# Shaping an antibody against a YraN family protein

The surface this antibody covers, on a YraN family protein from Anaerotignum, spans a helix, a strand, the loop between them and the chain's C-terminal tail. It mixes hydrophobic side chains with acidic and basic ones. All structures and outcomes here are computed with a structural model, so they are plausible but have not been checked by experiment.

Target sequence: MKNLRPQEGDTTTDKGGRGETLAAKQMQKMGYEILERNFHALRGEIDIIAKKENTIVFTEVKYRKNETMGTPAEAVDSRKQQNIIRAAKAYIAQECLMEMGYDFRFDVAEVLTSEEKTYFRYTEDAFRLSE

Starting antibody variable domains: VH: QVQLQESGAELVRPGASVKLSCKASGYTYTDSSMNWVKQRPGQGLEWIGNIDTRDDKINYNQKFKDKATLTVDKSSNTAYIQLSSPTSEDSAVYYCTRTIFFFPYWGQGTTLTVSA VL: DIQLTQSPALMSASPGEKVTMTCSASSSVLDVYWYQQKPRSSPKPWIYLTSFLVSGVPARFSGSGSGTSYSLTISSMEAEDAATYYCQQSESGLYTFGGGTKLELK

Predicted complex (target, then binder):
Amino acid sequence: MKNLRPQEGDTTTDKGGRGETLAAKQMQKMGYEILERNFHALRGEIDIIAKKENTIVFTEVKYRKNETMGTPAEAVDSRKQQNIIRAAKAYIAQECLMEMGYDFRFDVAEVLTSEEKTYFRYTEDAFRLSE
Amino acid sequence: QVQLQESGAELVRPGASVKLSCKASGYTYTDSSMNWVKQRPGQGLEWIGNIDTRDDKINYNQKFKDKATLTVDKSSNTAYIQLSSPTSEDSAVYYCTRTIFFFPYWGQGTTLTVSA
Amino acid sequence: DIQLTQSPALMSASPGEKVTMTCSASSSVLDVYWYQQKPRSSPKPWIYLTSFLVSGVPARFSGSGSGTSYSLTISSMEAEDAATYYCQQSESGLYTFGGGTKLELK
């Protein structure tokens, strides 16, 4: 599980869209191929869908505009998890992925902004399809 | 391509412990569960349980909790089911199957016959 | 635990006939999954997420339903469709199969 990494930050006025774009760019630096952003299905939404090696990841992006640093990683609540899982199942079906031998993983990316600095924290395997 | 290769047919006497195997290839134990399913001759499918390879948690159908013991050897990518004190009621085909959110991958099945 | 009841347990159909079989859940589920099994063969995934056909499944098959009531339909029976069909649910990580519907060619 990767720790928060300090990053020389930009001032941002659109925290939602800029945060997802930052998360996508950081994931690309980590070796992920971005497949889709803001996927909606079955009343759920997935912020980023990506692939690395034989794994398809469904990543929730969380924004923390709190100027307090060092808090523990924020968990995705149970209802949000279920909504993300539902959308992931729809994506797997729509893209015909289930017979291709992929692994599937649910991750969380946290984008923290404090005094013009931006930090990125990435949690692999935060929850599962069967939860 | 995902493949699940099960061990060969077994004939055992009542009470003789038996252990069946399922070797997986084409995937690693990362974020899926290996499951076992029982099917008696001419009967339907019964889920026995699974082992979650991320945290090694084992979930059993309560019907099989005292009958079956599930294990996995991650180094050989092989799952096992051990049946304690087999009786004729345990004569069945035993399938291994990988879960994503249903069962897209099935082994060929292992026939277990418990003689009288 | 959620119980699945399939009806009918046994049915026959002539080539070209429309076939419908049902899967009833003891309490509401989000989706069901269907498997086709022929003698001496492993079950094959057939329909997932209630209505999505597995790759290679003929378009004459369809699935529908919600809540506690689900069905599998064959618009026009073919000889190769003779098999046993099982429904399955996976709420809360516990897997339950229906008792099966055996479909025979008349």

Numbering is sequential along each chain. Binder residues are marked heavy or light, and all others belong to the target.

Initially, heavy Ile100, Phe101 and Phe102, in CDR-H3, rest against a patch that includes target Ile92, Met98 and Phe104. CDR-H1 meets the strand, CDR-H2 forms salt bridges with the tail, and the light chain lies along the helix.

## 1. Heavy 98 and light 33

What happens with heavy p.Arg98Ser / light p.Tyr33Arg? The modelled interaction gets weaker, and the starting design stays.

Heavy Arg98 forms a salt bridge with target Asp103 and a hydrogen bond to the Tyr102 backbone, while light Tyr33 grazes target Lys89. The variant cannot be placed reliably. Serine probably forfeits the bridge, and the new arginine may repel Lys89.

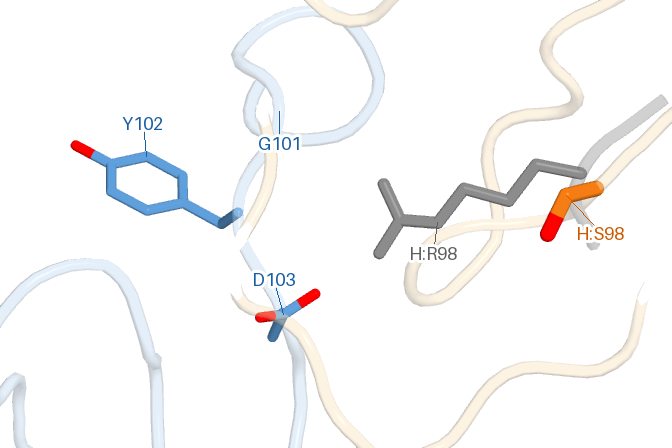
Heavy p.Arg98Ser is overlaid on the earlier pose near target Gly101, Tyr102 and Asp103, with the old side chain gray, the new one orange and the target blue. In every panel, a dashed line is a polar contact in that particular model; only those that persist from model to model count as bonds in the text.

## 2. Heavy 31 and 52, light 30 and 54

How does heavy p.Asp31Trp / heavy p.Asp52Tyr / light p.Leu30Gln / light p.Val54Ile fare? Predicted affinity increases greatly, and all four changes carry forward.

In CDR-H1, heavy Asp31 sits near the like charge of target Asp103. Tryptophan instead spreads across Thr55, Asp103, Arg105, Glu124 and Asp125, and its backbone hydrogen-bonds to Asp103. In CDR-H2, heavy Tyr52 trades a salt bridge with target Arg128 for packing. Light Gln30 and light Ile54 settle against Arg86 and Glu99, respectively. Elsewhere, heavy Lys57 gains a salt bridge to Glu131 as heavy Arg54 loses one to Asp125. Broader packing and reduced repulsion plausibly help, though no change is isolated.

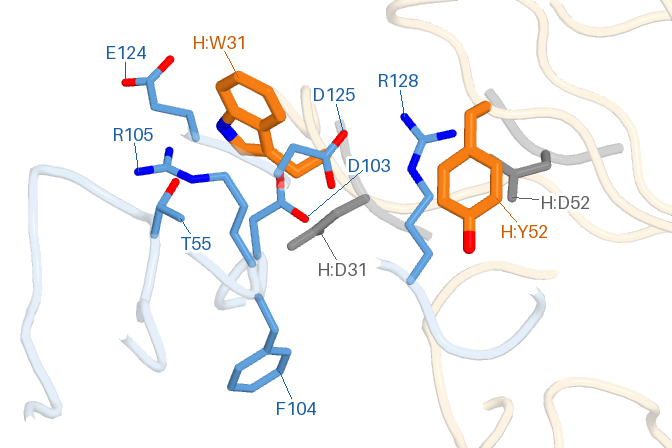
Heavy p.Asp31Trp / p.Asp52Tyr appear with target Asp103, Arg105, Asp125 and Arg128.

## 3. Heavy 31 and 52, light 52 and 95

What follows from heavy p.Trp31Ser / heavy p.Tyr52Asp / light p.Phe52Val / light p.Tyr95Trp? The variant is far inferior by the score and is dropped.

It removes the rings lying against the target's strand, Arg128 and Ala93, and enlarges a CDR-L3 residue that skims Leu129. Lost aromatic packing is a reasonable guess, but there is no dependable pose to confirm it.

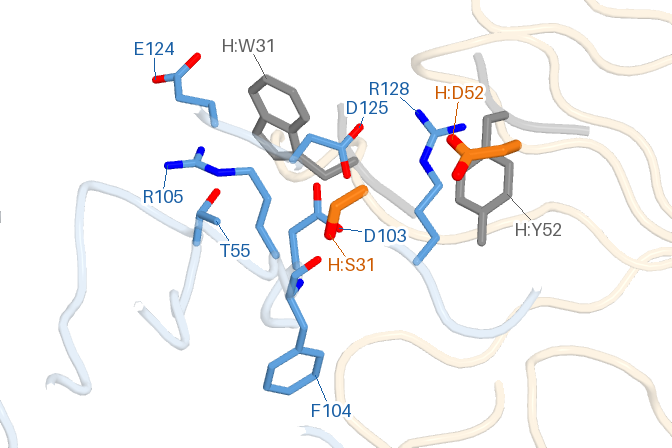
Heavy p.Trp31Ser / p.Tyr52Asp are laid onto the earlier pose beside target Asp103, Arg105 and Arg128.

## 4. Heavy 31 and 52, light 30 and 52

Where does heavy p.Trp31Asp / heavy p.Tyr52Lys / light p.Gln30Asp / light p.Phe52Tyr lead? The modelled interface deteriorates, so variant 2 remains the best design so far.

The binder shifts. Heavy Asp31 bonds to the target's Leu129 backbone instead of covering the strand, and heavy Lys52 gives up Arg128 for a faint touch on Glu131. Light Asp30 gains a salt bridge with Arg86, and light Tyr52 reaches Gln94 as well as Ala93, but these gains apparently cannot offset the losses.

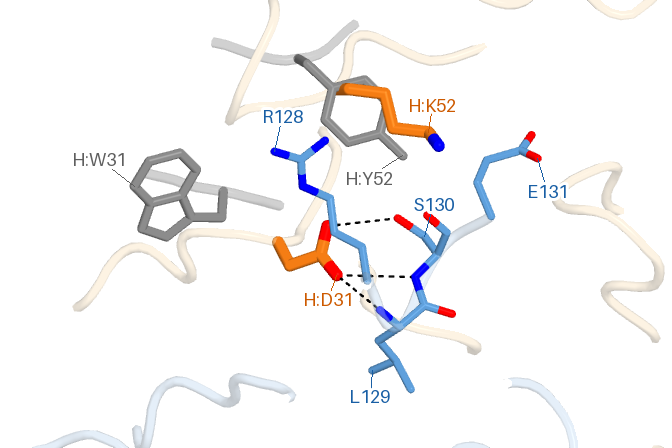
Heavy p.Trp31Asp / p.Tyr52Lys are shown near target Arg128, Leu129 and Glu131, with the old binder laid onto the new pose.

## 5. Heavy 31 and 52

And heavy p.Trp31Asn / p.Tyr52Lys? Predicted affinity decreases sharply, and neither change is kept.

In a shifted pose, heavy Asn31 hydrogen-bonds to the target's Phe104 backbone and heavy Lys52 pairs with Glu131, which heavy Lys57 releases. These polar links seem a poor exchange for rings resting on the strand and Arg128.

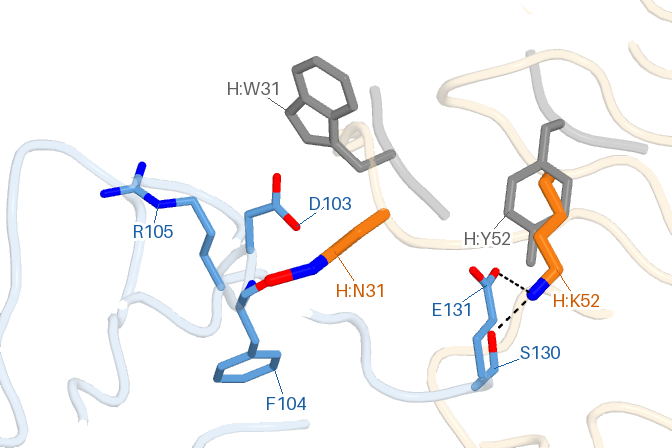
Heavy p.Trp31Asn / p.Tyr52Lys are shown near target Phe104 and Glu131, with the old binder laid onto the new pose.

## 6. Heavy 104 and light 48

What does heavy p.Pro104Ser / light p.Tyr48Trp do? The modelled interaction gets stronger, and both changes join the best design so far.

Light Tyr48, a framework residue, leans on target Ala93, whereas tryptophan lies against Met98 and Glu99. In CDR-H3, heavy Pro104 only brushes Met98, and serine makes no lasting contact. Heavy Tyr29 also gains packing on target Tyr102. The larger ring probably suits the exposed loop, although the serine could contribute indirectly.

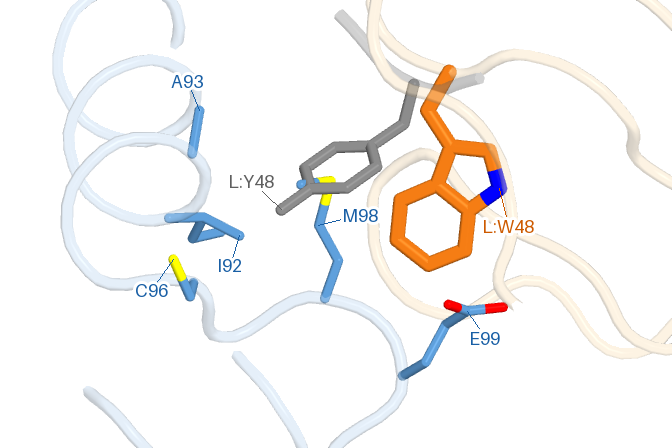
Light p.Tyr48Trp appears with target Ala93, Met98 and Glu99.

## 7. Heavy 31 and light 30

How about heavy p.Trp31Lys / light p.Gln30Glu? The modelled interface deteriorates badly, and variant 6 stands.

Where tryptophan lies against target Arg105, lysine brings a like charge, which likely repels it. The pose moves, and heavy Tyr29 loses its hold on target Gly101 through Asp103. Light Glu30 forms a salt bridge with Arg86 but lacks glutamine's hydrogen bond to Lys89.

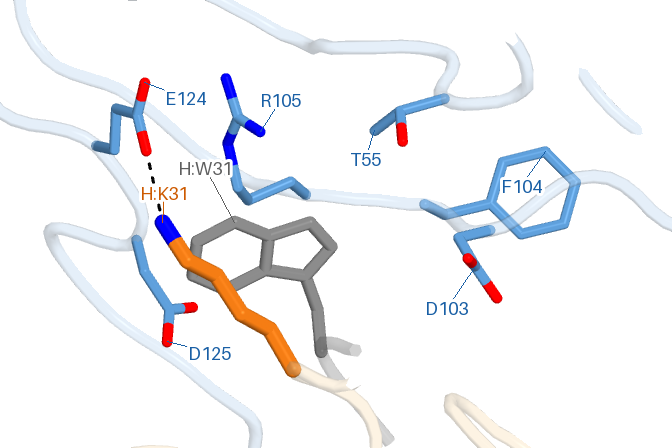
Heavy p.Trp31Lys is drawn with target Asp103, Arg105 and Asp125.

## 8. Heavy 29 and 100

What comes of heavy p.Tyr29Asn / p.Ile100Leu? The modelled interaction gets much weaker, so both are discarded.

Heavy Tyr29 covers target Gly101, Tyr102 and Asp103, while asparagine offers only a hydrogen bond to the Tyr102 backbone. Heavy Leu100 keeps Phe104 and adds Met98, yet the binder shifts and heavy Trp31 leaves Asp103. Either change could be unsettling CDR-H1.

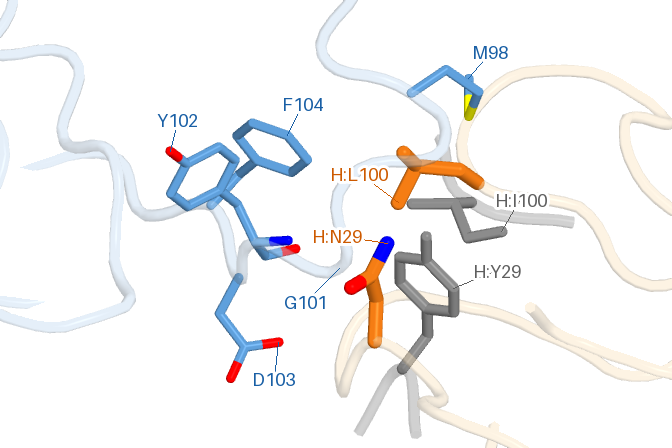
Heavy p.Tyr29Asn / p.Ile100Leu appear near target Met98, Tyr102 and Phe104, with the old binder laid onto the new pose.

## 9. Heavy 29 and 52

What if rings replace rings, in heavy p.Tyr29Phe / p.Tyr52Trp? Predicted affinity decreases, and the tyrosines stay.

Heavy Trp52 still rests on target Arg128, but heavy Phe29 has no stable contact. The backbones of heavy Thr30 and heavy Trp31 lose their hydrogen bonds to Asp103, which heavy Thr28 takes up. The hydroxyl of heavy Tyr29 may help seat the loop, though this pair of changes cannot establish that.

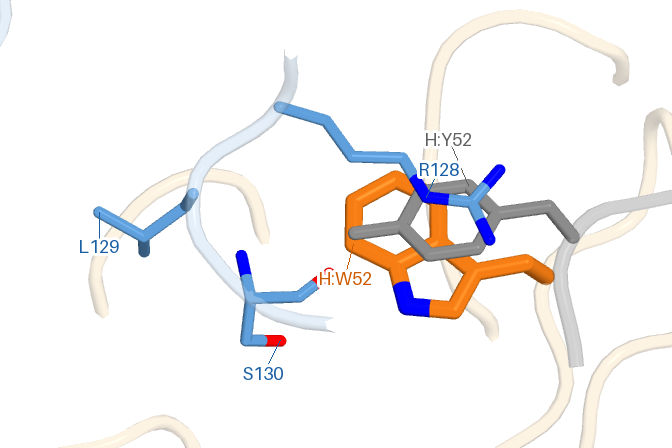
Heavy p.Tyr52Trp is shown beside target Arg128, Leu129 and Ser130.

## 10. Heavy 101 and light 49

How does the design respond to heavy p.Phe101Asn / light p.Leu49Tyr? By the score it is far inferior, and the variant is set aside.

Heavy Phe101 nestles among target Ile85, Ala88, Lys89, Ile92, Phe104, Phe106 and Leu129. Small, polar asparagine is unlikely to fill this mostly hydrophobic pocket, and light Tyr49 might crowd Lys89, where leucine fits. Without a trustworthy pose, both ideas remain inferences.

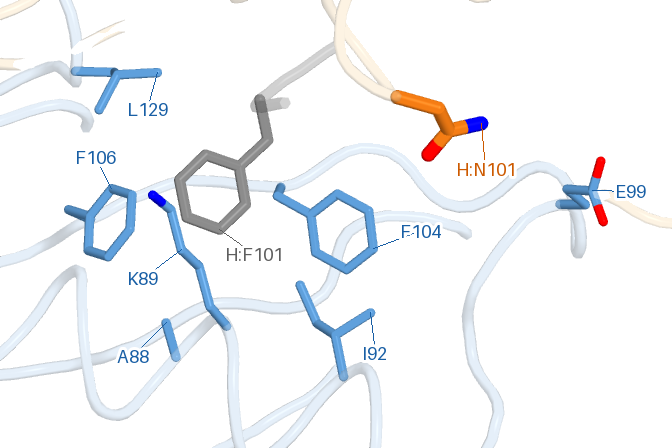
Heavy p.Phe101Asn is overlaid on the earlier pose among target Ile92, Phe104, Phe106 and Leu129.

## 11. Heavy 101 and light 52

What about heavy p.Phe101Arg / light p.Phe52Asn? Predicted affinity decreases steeply, leaving variant 6 in place.

The model finds no convincing arrangement. Arginine would bring charge into the hydrophobic pocket beside target Lys89, while light Asn52 removes a CDR-L2 ring from Ala93 and Met98. Both changes probably sacrifice nonpolar contact.

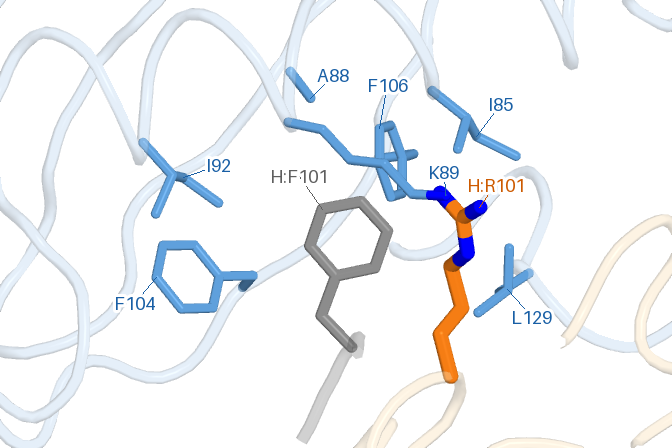
Heavy p.Phe101Arg is overlaid on the earlier pose among target Ile85, Lys89, Ile92 and Phe104.

## 12. Heavy 31 and light 48

What is the effect of heavy p.Trp31Asn / light p.Trp48Tyr? The modelled interface deteriorates severely, so both tryptophans are retained.

Heavy Asn31 touches target Arg105 but loses Asp103 and Asp125. Light Tyr48 keeps Met98 but loses Glu99. Heavy Tyr29 also comes away from the target, suggesting that the cost of smaller side chains spreads beyond their own contacts.

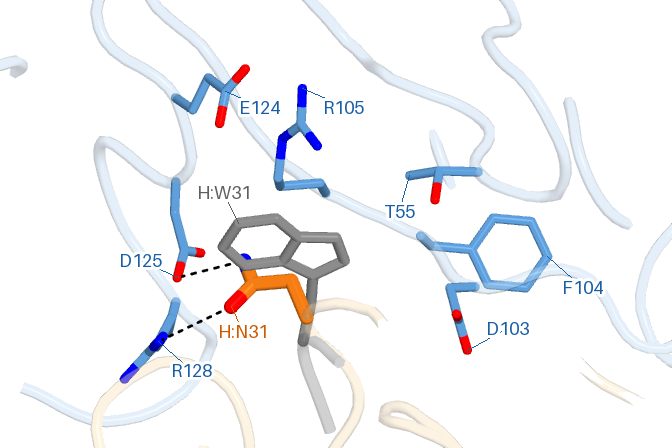
Heavy p.Trp31Asn appears with target Asp103, Arg105 and Asp125.

## 13. Heavy 57 and 59, light 48 and 93

How does heavy p.Lys57His / heavy p.Asn59Arg / light p.Trp48Tyr / light p.Gly93Val compare? The modelled interaction gets weaker, and nothing carries forward.

At the target's tail, heavy Arg59 exchanges packing on Ser130 for a salt bridge with Glu131. Light Val93 adds a backbone hydrogen bond with Ser130 and rests on Glu131, while heavy His57 stays as peripheral as the lysine. However, light Tyr48 loses Glu99, and heavy Tyr29 again loses its packing. The gains at the tail appear to be worth less than these losses.

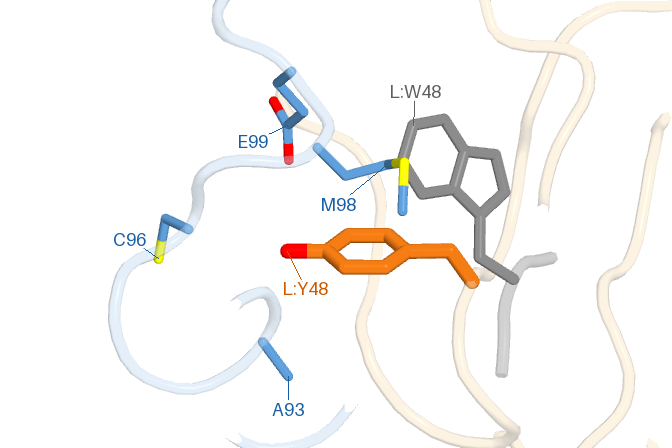
Light p.Trp48Tyr is drawn with target Ala93, Met98 and Glu99.

## 14. Heavy 29, 52 and 102, light 95

What results from heavy p.Tyr29Val / heavy p.Tyr52Arg / heavy p.Phe102Tyr / light p.Tyr95Arg? There is a large decrease in predicted affinity, and the variant is dropped.

As the pose shifts, heavy Val29 retains only target Asp103. Heavy Arg52 leaves Arg128, perhaps through repulsion. Heavy Tyr102 holds Met98 but loses Lys89 and Ile92, and light Arg95 swaps a hydrogen bond to Ser130 for a glancing contact with Glu131. Every changed position loses something, so the blame cannot be assigned to one.

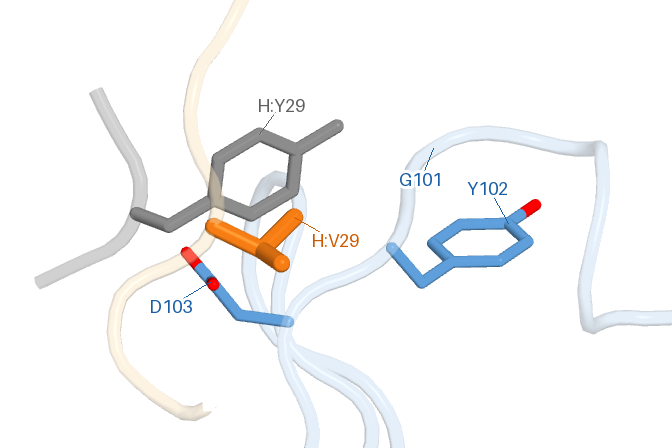
Heavy p.Tyr29Val is shown beside target Gly101, Tyr102 and Asp103.

## 15. Heavy 31 and 52, light 30 and 48

What does heavy p.Trp31Ser / heavy p.Tyr52Asp / light p.Gln30Leu / light p.Trp48Tyr bring? This variant is far inferior by the score and is not kept.

The replaced residues touch the target's strand, Arg128 in the tail, Arg86 and Lys89 on the helix, and Met98 and Glu99 in the loop. No reliable pose emerges, so weakening at several of these sites is only a likely explanation.

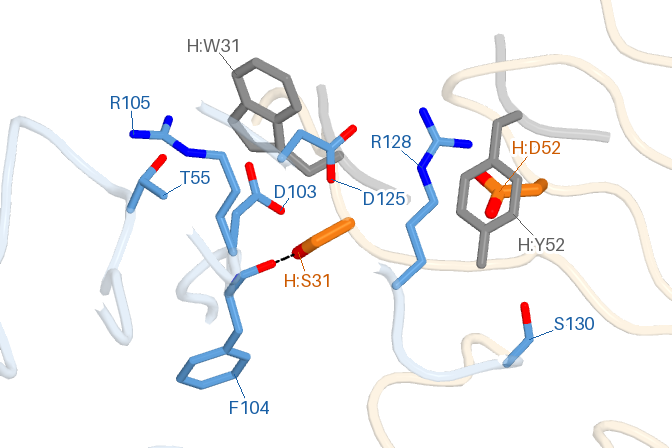
Heavy p.Trp31Ser / p.Tyr52Asp are laid onto the earlier pose near target Asp103, Arg105, Asp125 and Arg128.

## What this target wants from a binder

Variant 6 is the best overall, far superior to the start by the score, with a moderately confident predicted interface. It carries heavy p.Asp31Trp / p.Asp52Tyr / p.Pro104Ser and light p.Leu30Gln / p.Tyr48Trp / p.Val54Ile.

Final sequence: VH: QVQLQESGAELVRPGASVKLSCKASGYTYTWSSMNWVKQRPGQGLEWIGNIYTRDDKINYNQKFKDKATLTVDKSSNTAYIQLSSPTSEDSAVYYCTRTIFFFSYWGQGTTLTVSA VL: DIQLTQSPALMSASPGEKVTMTCSASSSVQDVYWYQQKPRSSPKPWIWLTSFLISGVPARFSGSGSGTSYSLTISSMEAEDAATYYCQQSESGLYTFGGGTKLELK

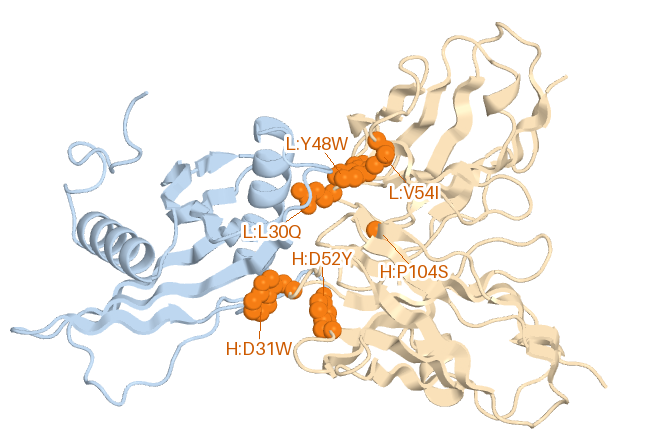
The final complex shows the target in pale blue and the binder in pale orange, with side chains that differ from the start as orange spheres.

The predictions favor a hydrophobic centre, with heavy Phe101 between the target's helix and strand and heavy Phe102 against Lys89, Ile92 and Met98. Around it they favor broad aromatic side chains: heavy Tyr29 and heavy Trp31 near Asp103, heavy Tyr52 on Arg128, light Trp48 on Met98 and Glu99, and light Phe52 on Ala93 and Met98. Polar support comes from CDR-H1 backbone hydrogen bonds to Asp103, heavy Asp55 pairing with Arg128, and light Gln30 bonding to Lys89.

Because the changes came in groups, these individual preferences are inferred. Taken together, the predictions argue against small or charged residues at heavy 31 and 52, polar residues at heavy 101, and new salt bridges at the rim that come at the expense of aromatic packing.